# Editing a minibinder against a DUF3224 protein

The starting design was a helical minibinder of 86 residues, set against the strands and loops of a DUF3224 domain-containing protein from Pseudoalteromonas.

Target sequence: MSKFTIESWQENDVMKGKNTQASLRSAVIKKHYVGVLQGTSVTHYSLYYLPNGSATFTGIEVFTGQYQASEGSISLLHEGLFEHGEAKGALTVIEGSGTEQLKTISGTAHFCAGEQKEHELHTHFSL

Starting binder: QLSPEAQELIRLYQRLRKQTGSQEEQIRMMRRLARLIRRLAAELGEEEDFAEVDNIDFSRFTIQAHLLIYFLAREIIERLEARAAQ

Co-folded model of the target and the binder:
């Protein structure tokens, strides 16, 4: 099990809606992981907000640190949705992106970030 | 029994979670929630645990602001309910 905290979240407009009903934004998010993943990451998202504030997001996260006892980096493709007070993401390891001891890393992960102090990432990785 | 302000906090929290209405309406609810959290934390003598509420950027709707206000609201609701059970 891995838990993460958000260390920073910087969001910028890419295209504002004419009457602010919807907008395309970008975000750079830095996370700290403890558990099965131990280290830090940077994520770059494209976010599309609907008028009611629900959002669809996609992006790439680059994690650096350890998976279990193996050192290296892992790059992850994100697809996600914010609605009903929860941000949910489905993640896929970008094939060929692992480095060092993680060169052969593959698999998927998911999260549901809601009202928790720390958020859980559920990993299904293989070396 | 919970105070009128605590009851209002719970109602706003529940309504905000539904994400109905415009982003602007939701921002107004989040600002009101932030004020209630600060006041109720002071009444509990727990201001430090909720001080981050003053740093949330409500100039526009963001996922980060929404998740953070939800976390702080749930935290103070739990403490208010625990106090009432004593």
């Amino acid at each position: 099990m891995s838990k993460f905290t958000i260390e920073s979240w910087q969001e910028n407009d890419v295209m504002k809606g004419k009457n602010t009903q919807a907008s395309l934004r970008s975000a750079v998010i830095k996370k700290h992981y403890v558990g099965v993943l131990q280290g830090t990451s940077v994520t770059h998202y494209s976010l599309y907000y609907l008028p009611n504030g629900s959002a669809t997001f996609t992006g790439i996260e680059v994690f650096t640190g350890q998976y279990q006892a193996s050192e290296g980096s892992i790059s992850l493709l994100h697809e996600g949705l914010f609605e009903h007070g929860e941000a949910k993401g489905a993640l896929t390891v970008i094939e060929g992106s692992g480095t060092e001891q993680l060169k052969t890393i593959s698999g998927t992960a998911h999260f549901c970030a809601g009202e928790q102090k720390e958020h859980e990432l559920h990993t299904h990785f293989s070396l | 029994q919970l105070s009128p302000e605590a009851q209002e906090l719970i109602r706003l929290y529940q309504r905000l979670r539904k994400q109905t209405g415009s982003q602007e309406e939701q921002i107004r609810m989040m600002r009101r929630l932030a004020r209630l959290i600060r006041r109720l934390a002071a009444e509990l003598g727990e201001e430090e645990d909720f001080a981050e509420v003053d740093n949330i950027d409500f100039s526009r709707f963001t996922i980060q602001a929404h998740l953070l206000i939800y976390f702080l609201a749930r935290e103070i609701i739990e403490r208010l309910e625990a106090r009432a059970a004593q």

On binder helix 4, I63 lay against target W9, Y49 and F82, and L67 against target F82, A113 and G114. In the preceding loop, F61 touched target Y49, G53 and F82, while R60 paired with target D13. Binder Q19, Q23 and Q26 hydrogen-bonded to the target backbone, and binder Y13, R17, F71 and R74 gathered around target E115.

All structures and binding changes here were computed, and none was confirmed by measurement. Each candidate was made from the best design so far, called the template.

## R17K+F71Y

In this model, R17K+F71Y appeared to improve binding. Binder K17 gave up arginine's salt bridge to target E115, while Y71 kept phenylalanine's packing against target E115, Q116 and K117. These contacts did not explain the gain. Both edits entered the template.

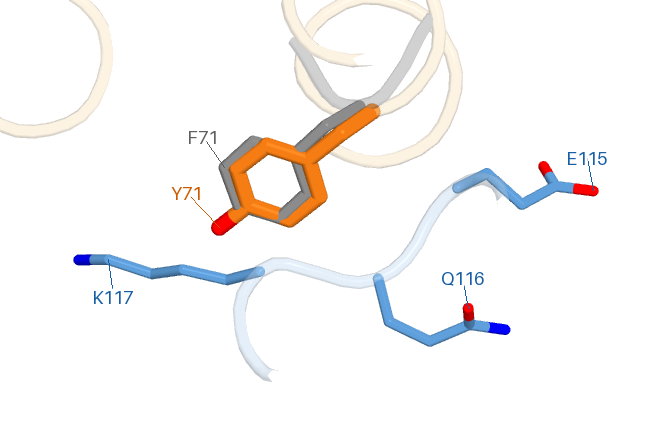
F71Y beside target E115, Q116 and K117, with the old side chain gray, the new one orange and target residues blue. In every panel, a dashed line is a polar contact in that particular model; only those that persist from model to model count as bonds in the text.

## Y13R+R60D

Built from that template, Y13R+R60D was predicted to be the weaker binder. Binder R13 replaced a hydrogen bond to target E115 with a salt bridge, but D60 lost arginine's links to target E11 and D13. An acid near those acidic residues may have been the problem. The template stood.

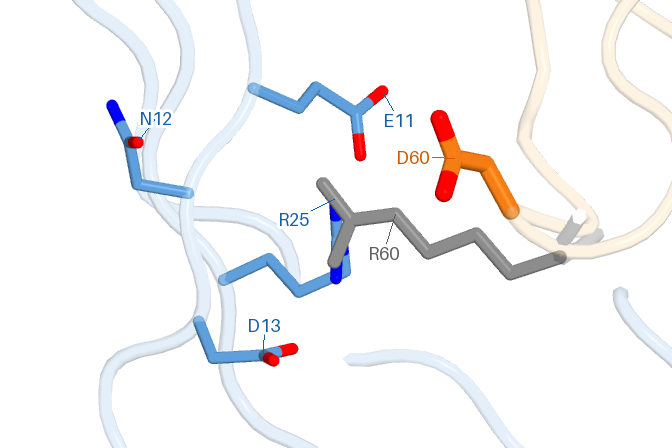
R60D near target E11, D13 and R25.

## F61M

The modelled interaction of F61M lost strength against the template. The binder's phenylalanine had rested on target Y49, G53 and F82, whereas methionine only grazed that area. Binder Q23 also lost hydrogen bonds to target L50 and P51. A flat, rigid ring probably fitted better than a flexible chain, and F61 stayed.

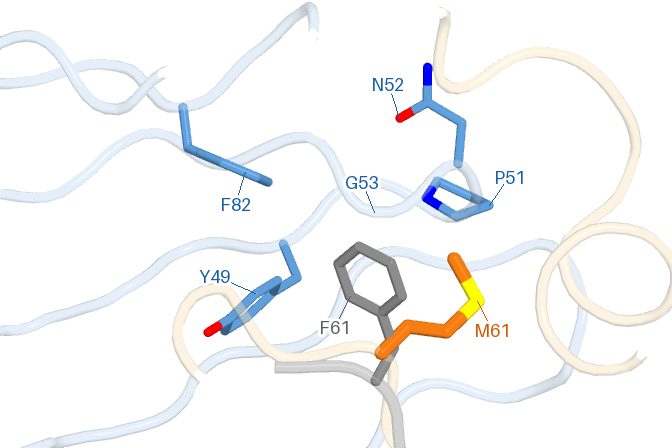
F61M among target Y49, G53 and F82.

## I63N+L67M

I63N+L67M appeared to leave the binder far worse at binding in the model. Binder N63 lost isoleucine's contact with target W9, and M67 lost leucine's contact with target G114. Burying a polar amide among aromatic rings was a likely cost, though neither edit was tested alone. Both were dropped.

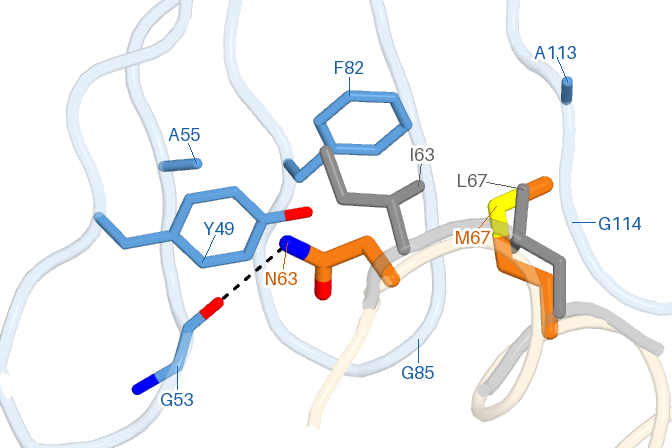
I63N+L67M facing target Y49, F82, A113 and G114.

## K17R+Q26F

The K17R+Q26F candidate was predicted to be much the weaker binder and was discarded. Binder R17 regained its salt bridge to target E115. F26 lay against target N52 and G53 but could not make glutamine's hydrogen bond to the N52 backbone. That loss may have mattered, though the arginine could also have contributed.

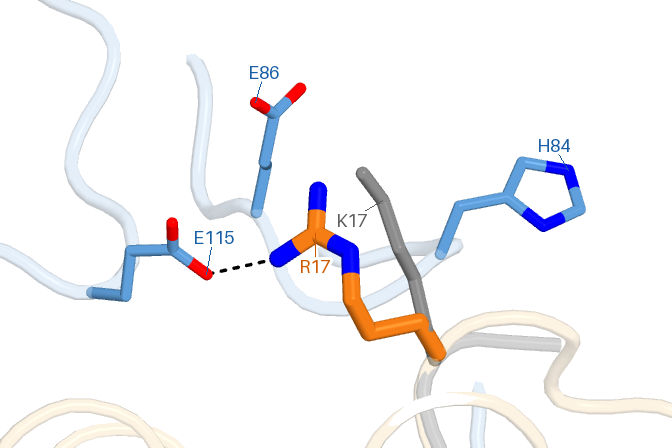
K17R near target H84, E86 and E115.

## Y13K

The computed interaction of Y13K gained strength over the template. On binder helix 1, a hydrogen bond to target E115 became a salt bridge, and elsewhere binder Q23 picked up contacts with target Q21. Lysine's positive charge plausibly suited the glutamate better than a neutral hydroxyl did. This candidate became the template.

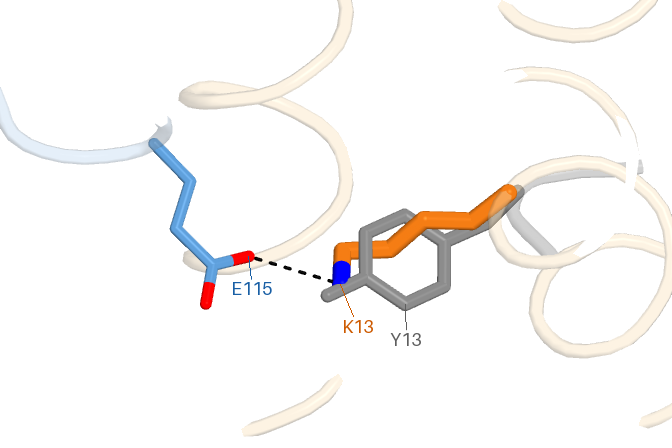
Y13K beside target E115.

## K13M+R60E

In this model, K13M+R60E appeared to make binding far worse. Binder M13 gave up the salt bridge to target E115, although binder K17 formed one. E60 paired with target K16 but brought negative charge close to target D13. Poorer charge matching at both positions was a reasonable explanation, and neither edit was kept.

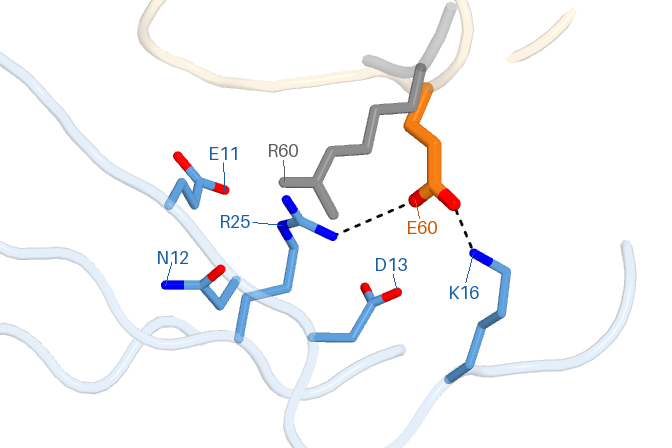
R60E near target D13, K16 and R25.

## Q23S+F61W

Made from the same template, Q23S+F61W was predicted to bind far more weakly. The short binder S23 held on to target P51 but lost target Q21, L50 and G53. W61 touched target G53 but no longer Y49 or F82. Serine may have been too short, tryptophan too bulky, or both. The pair was dropped.

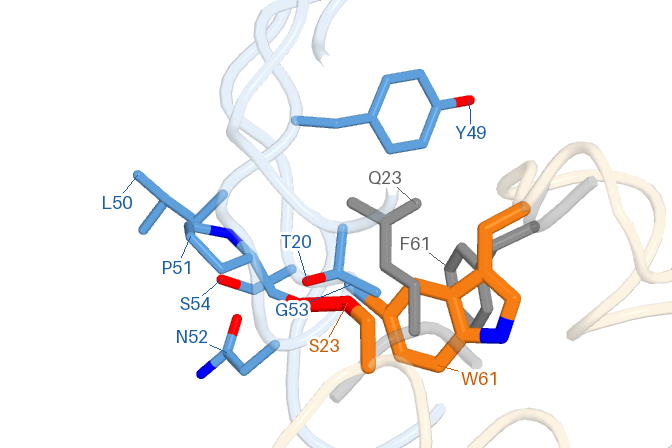
Q23S+F61W along target Y49, L50, P51 and G53.

## K17Y+Q23N

The predicted interaction of K17Y+Q23N lost much strength, so the template stood. Binder Y17 exchanged a backbone hydrogen bond with target G85 for packing against target H84 and E86. N23 still bonded to the target backbone at L50 and P51, and now G53, but lost target Q21. The shorter amide may have shifted the fit, though the contacts gave no clear cause.

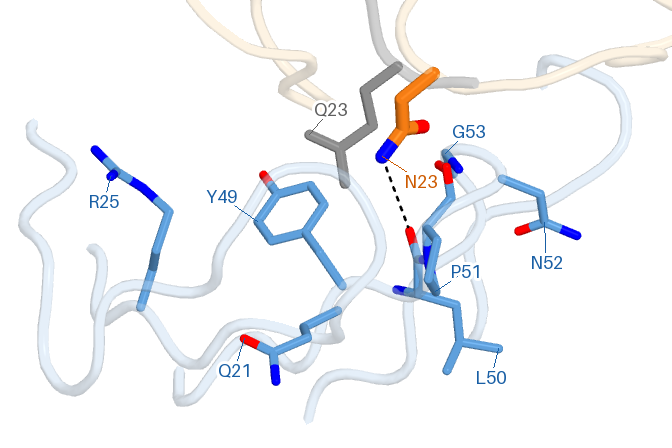
Q23N near target Q21, L50, P51 and G53.

## T20E+Y70A

T20E+Y70A appeared to leave the binder better at binding in the model. Binder loop position 20 made no lasting target contact before or after, and A70 largely gave up tyrosine's packing against target E115. Binder Q19 gained a hydrogen bond to the backbone of target N52, while F61 lost one to target R25. The benefit may have been indirect. Both edits joined the template.

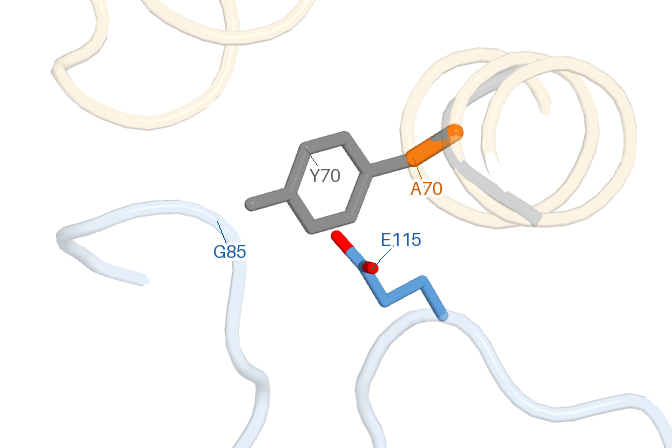
Y70A beside target G85 and E115.

## S22T

The S22T candidate was predicted to be neither stronger nor weaker than the new template. Either residue in this binder loop only brushed target P51, so the added methyl group apparently found little to do. Serine stayed.

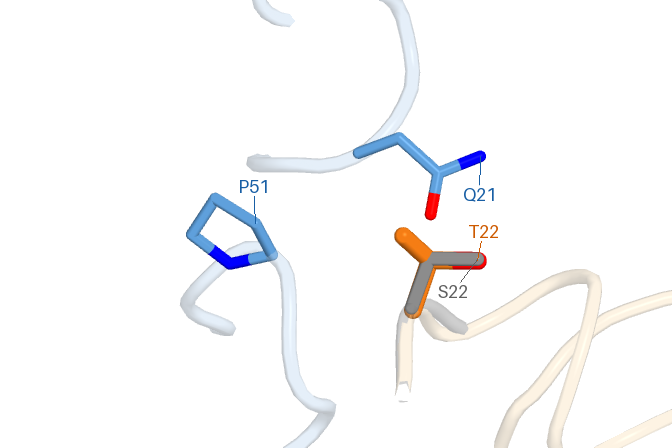
S22T near target Q21 and P51.

## Q64G

The modelled interaction of Q64G kept about the template's strength. Glycine removed most of this helix 4 position's contact with target W9, while binder Q23 and F61 gained hydrogen bonds to target R25. The lost packing was perhaps minor, or compensated. The edit was not adopted.

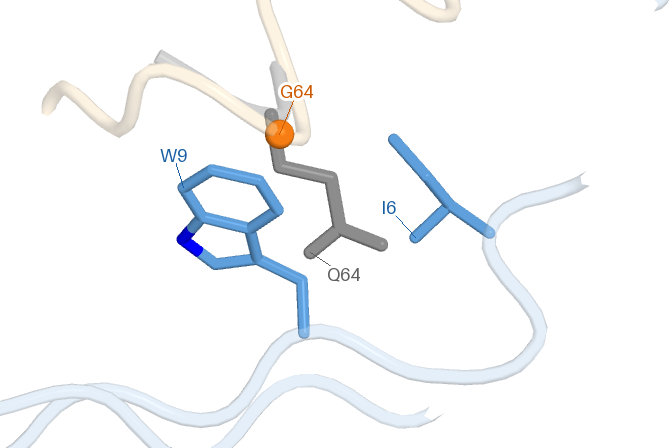
Q64G beside target I6 and W9.

## Q64G+A84L

In this model, Q64G+A84L appeared to leave binding no better or worse. Binder G64 again scarcely reached target W9. Position 84, near the end of binder helix 4, did not engage the target as alanine or leucine. The template was unchanged.

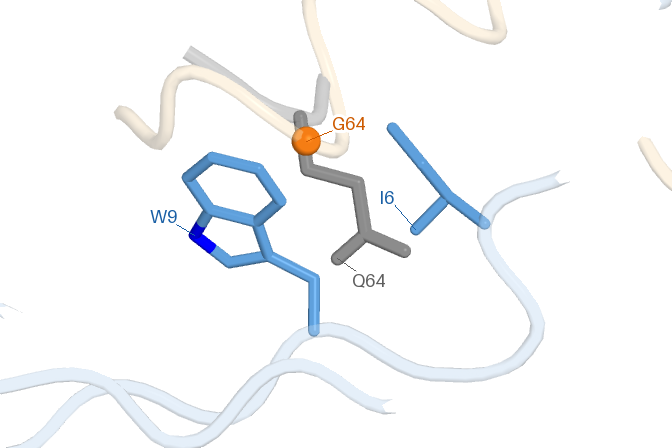
Q64G, from Q64G+A84L, near target I6 and W9.

## R60F+I63T

The R60F+I63T candidate was predicted to be a far weaker binder and was set aside. Binder F60 still lay against target R25 but lost the salt bridge to target D13. T63, like asparagine earlier, kept target Y49 and F82 but lost W9. The repeated pattern suggested that this aromatic patch preferred a larger, nonpolar side chain.

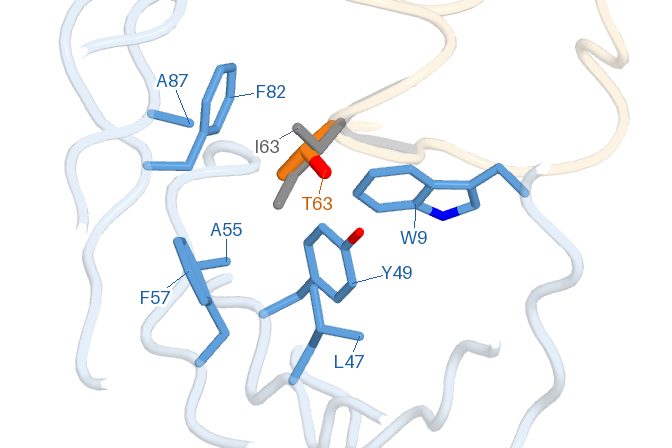
I63T among target W9, Y49 and F82.

## H66S+R74K

The computed interaction of H66S+R74K roughly matched the template's strength. Binder S66 still touched target F82, and K74 stayed against target E115 without arginine's hydrogen bond to its backbone. Neither the histidine ring nor that bond seemed essential. The edits were not carried forward.

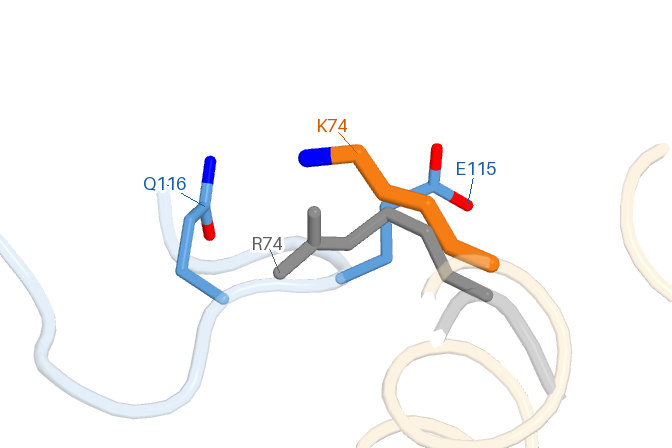
R74K beside target E115 and Q116.

## T62R+R74Y

T62R+R74Y appeared to worsen binding in the model. Binder R62 left target E11 for target S23, Y49 and the like-charged R25, while binder R60 lost its salt bridge to target D13. Y74 kept only packing against target E115, as the tolerated lysine had, which pointed tentatively to repulsion at position 62. The template stood.

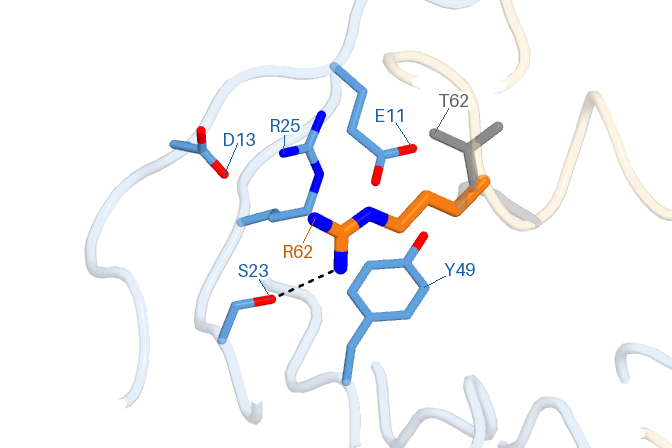
T62R near target E11, S23, R25 and Y49.

## R60H+Q64V

Built from the template, R60H+Q64V was predicted to bind about equally well and did not replace it. Binder H60 lost the salt bridge to target D13, V64 kept contact with target W9, and I63 gained contact with target F57. The bridge therefore seemed dispensable here, so its loss alone was unlikely to explain the earlier declines.

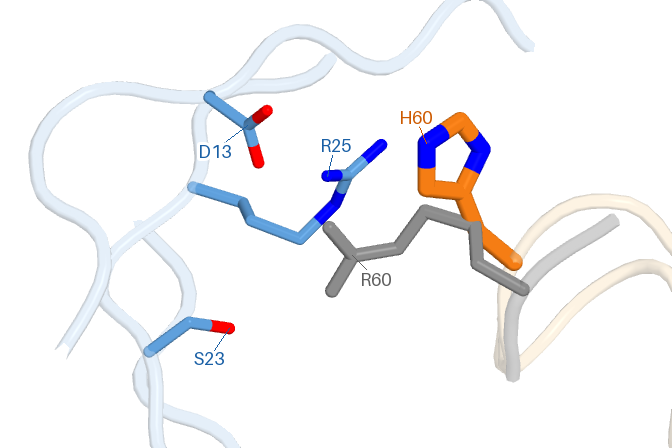
R60H near target D13, S23 and R25.

## Q19K+T62W

The predicted interaction of Q19K+T62W fell far below the template's strength. Binder K19 lost glutamine's hydrogen bonds to the target backbone at N52, H84 and G85, and W62 moved from target E11 onto Y49 and G53. An amide both donates and accepts hydrogen bonds, whereas lysine's side chain only donates. That difference or tryptophan's bulk may have been responsible, and neither edit was kept.

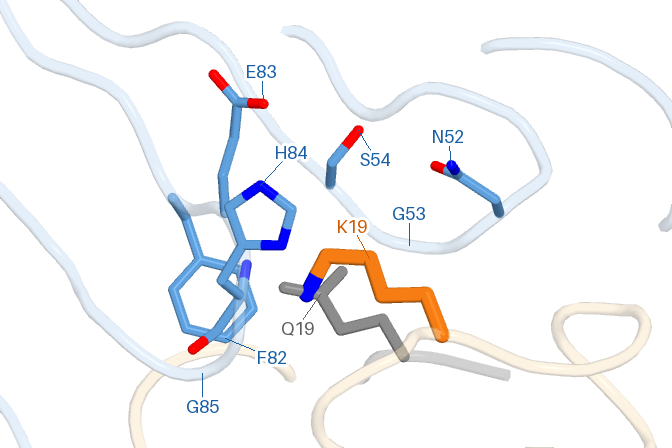
Q19K among target N52, S54, E83, H84 and G85.

## Y13K+R17K+T20E+Y70A+F71Y

The best design overall was the template established by T20E+Y70A. It was predicted to bind far better than the start, with a confidently modelled interface.

Final binder: QLSPEAQELIRLKQRLKKQEGSQEEQIRMMRRLARLIRRLAAELGEEEDFAEVDNIDFSRFTIQAHLLIAYLAREIIERLEARAAQ

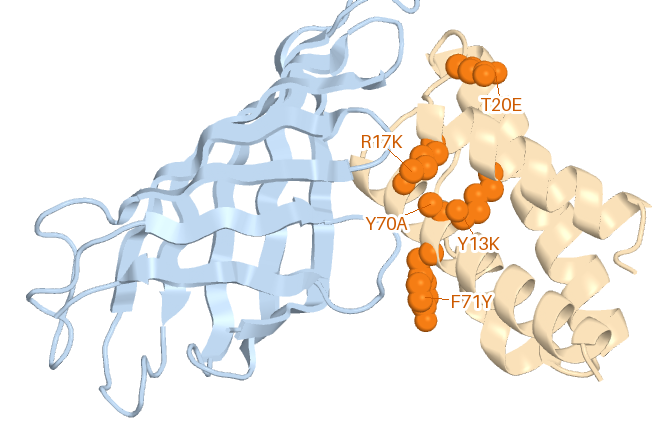
The final complex, with the target pale blue, the binder pale orange and side chains that differ from the start as orange spheres.

## What this target wanted from a binder

The predictions favored a nonpolar core of binder F61, I63 and L67 over target W9, Y49 and F82. Around it, they favored glutamines at binder positions 19, 23 and 26 to bond with the target backbone, and lysine at 13 to pair with target E115. Single edits supported F61 and K13, while the other preferences were inferred from pairs. Binder K17 with Y71, and E20 with A70, were likewise favored as pairs.

Binder positions 22, 64, 66, 74 and 84 tolerated at least some change, as did 60 with histidine. The predictions argued against methionine at binder position 61 and, less directly, against tryptophan there, acids at 60, large side chains at 62, small polar ones at 63, and replacing the glutamines that held the target backbone.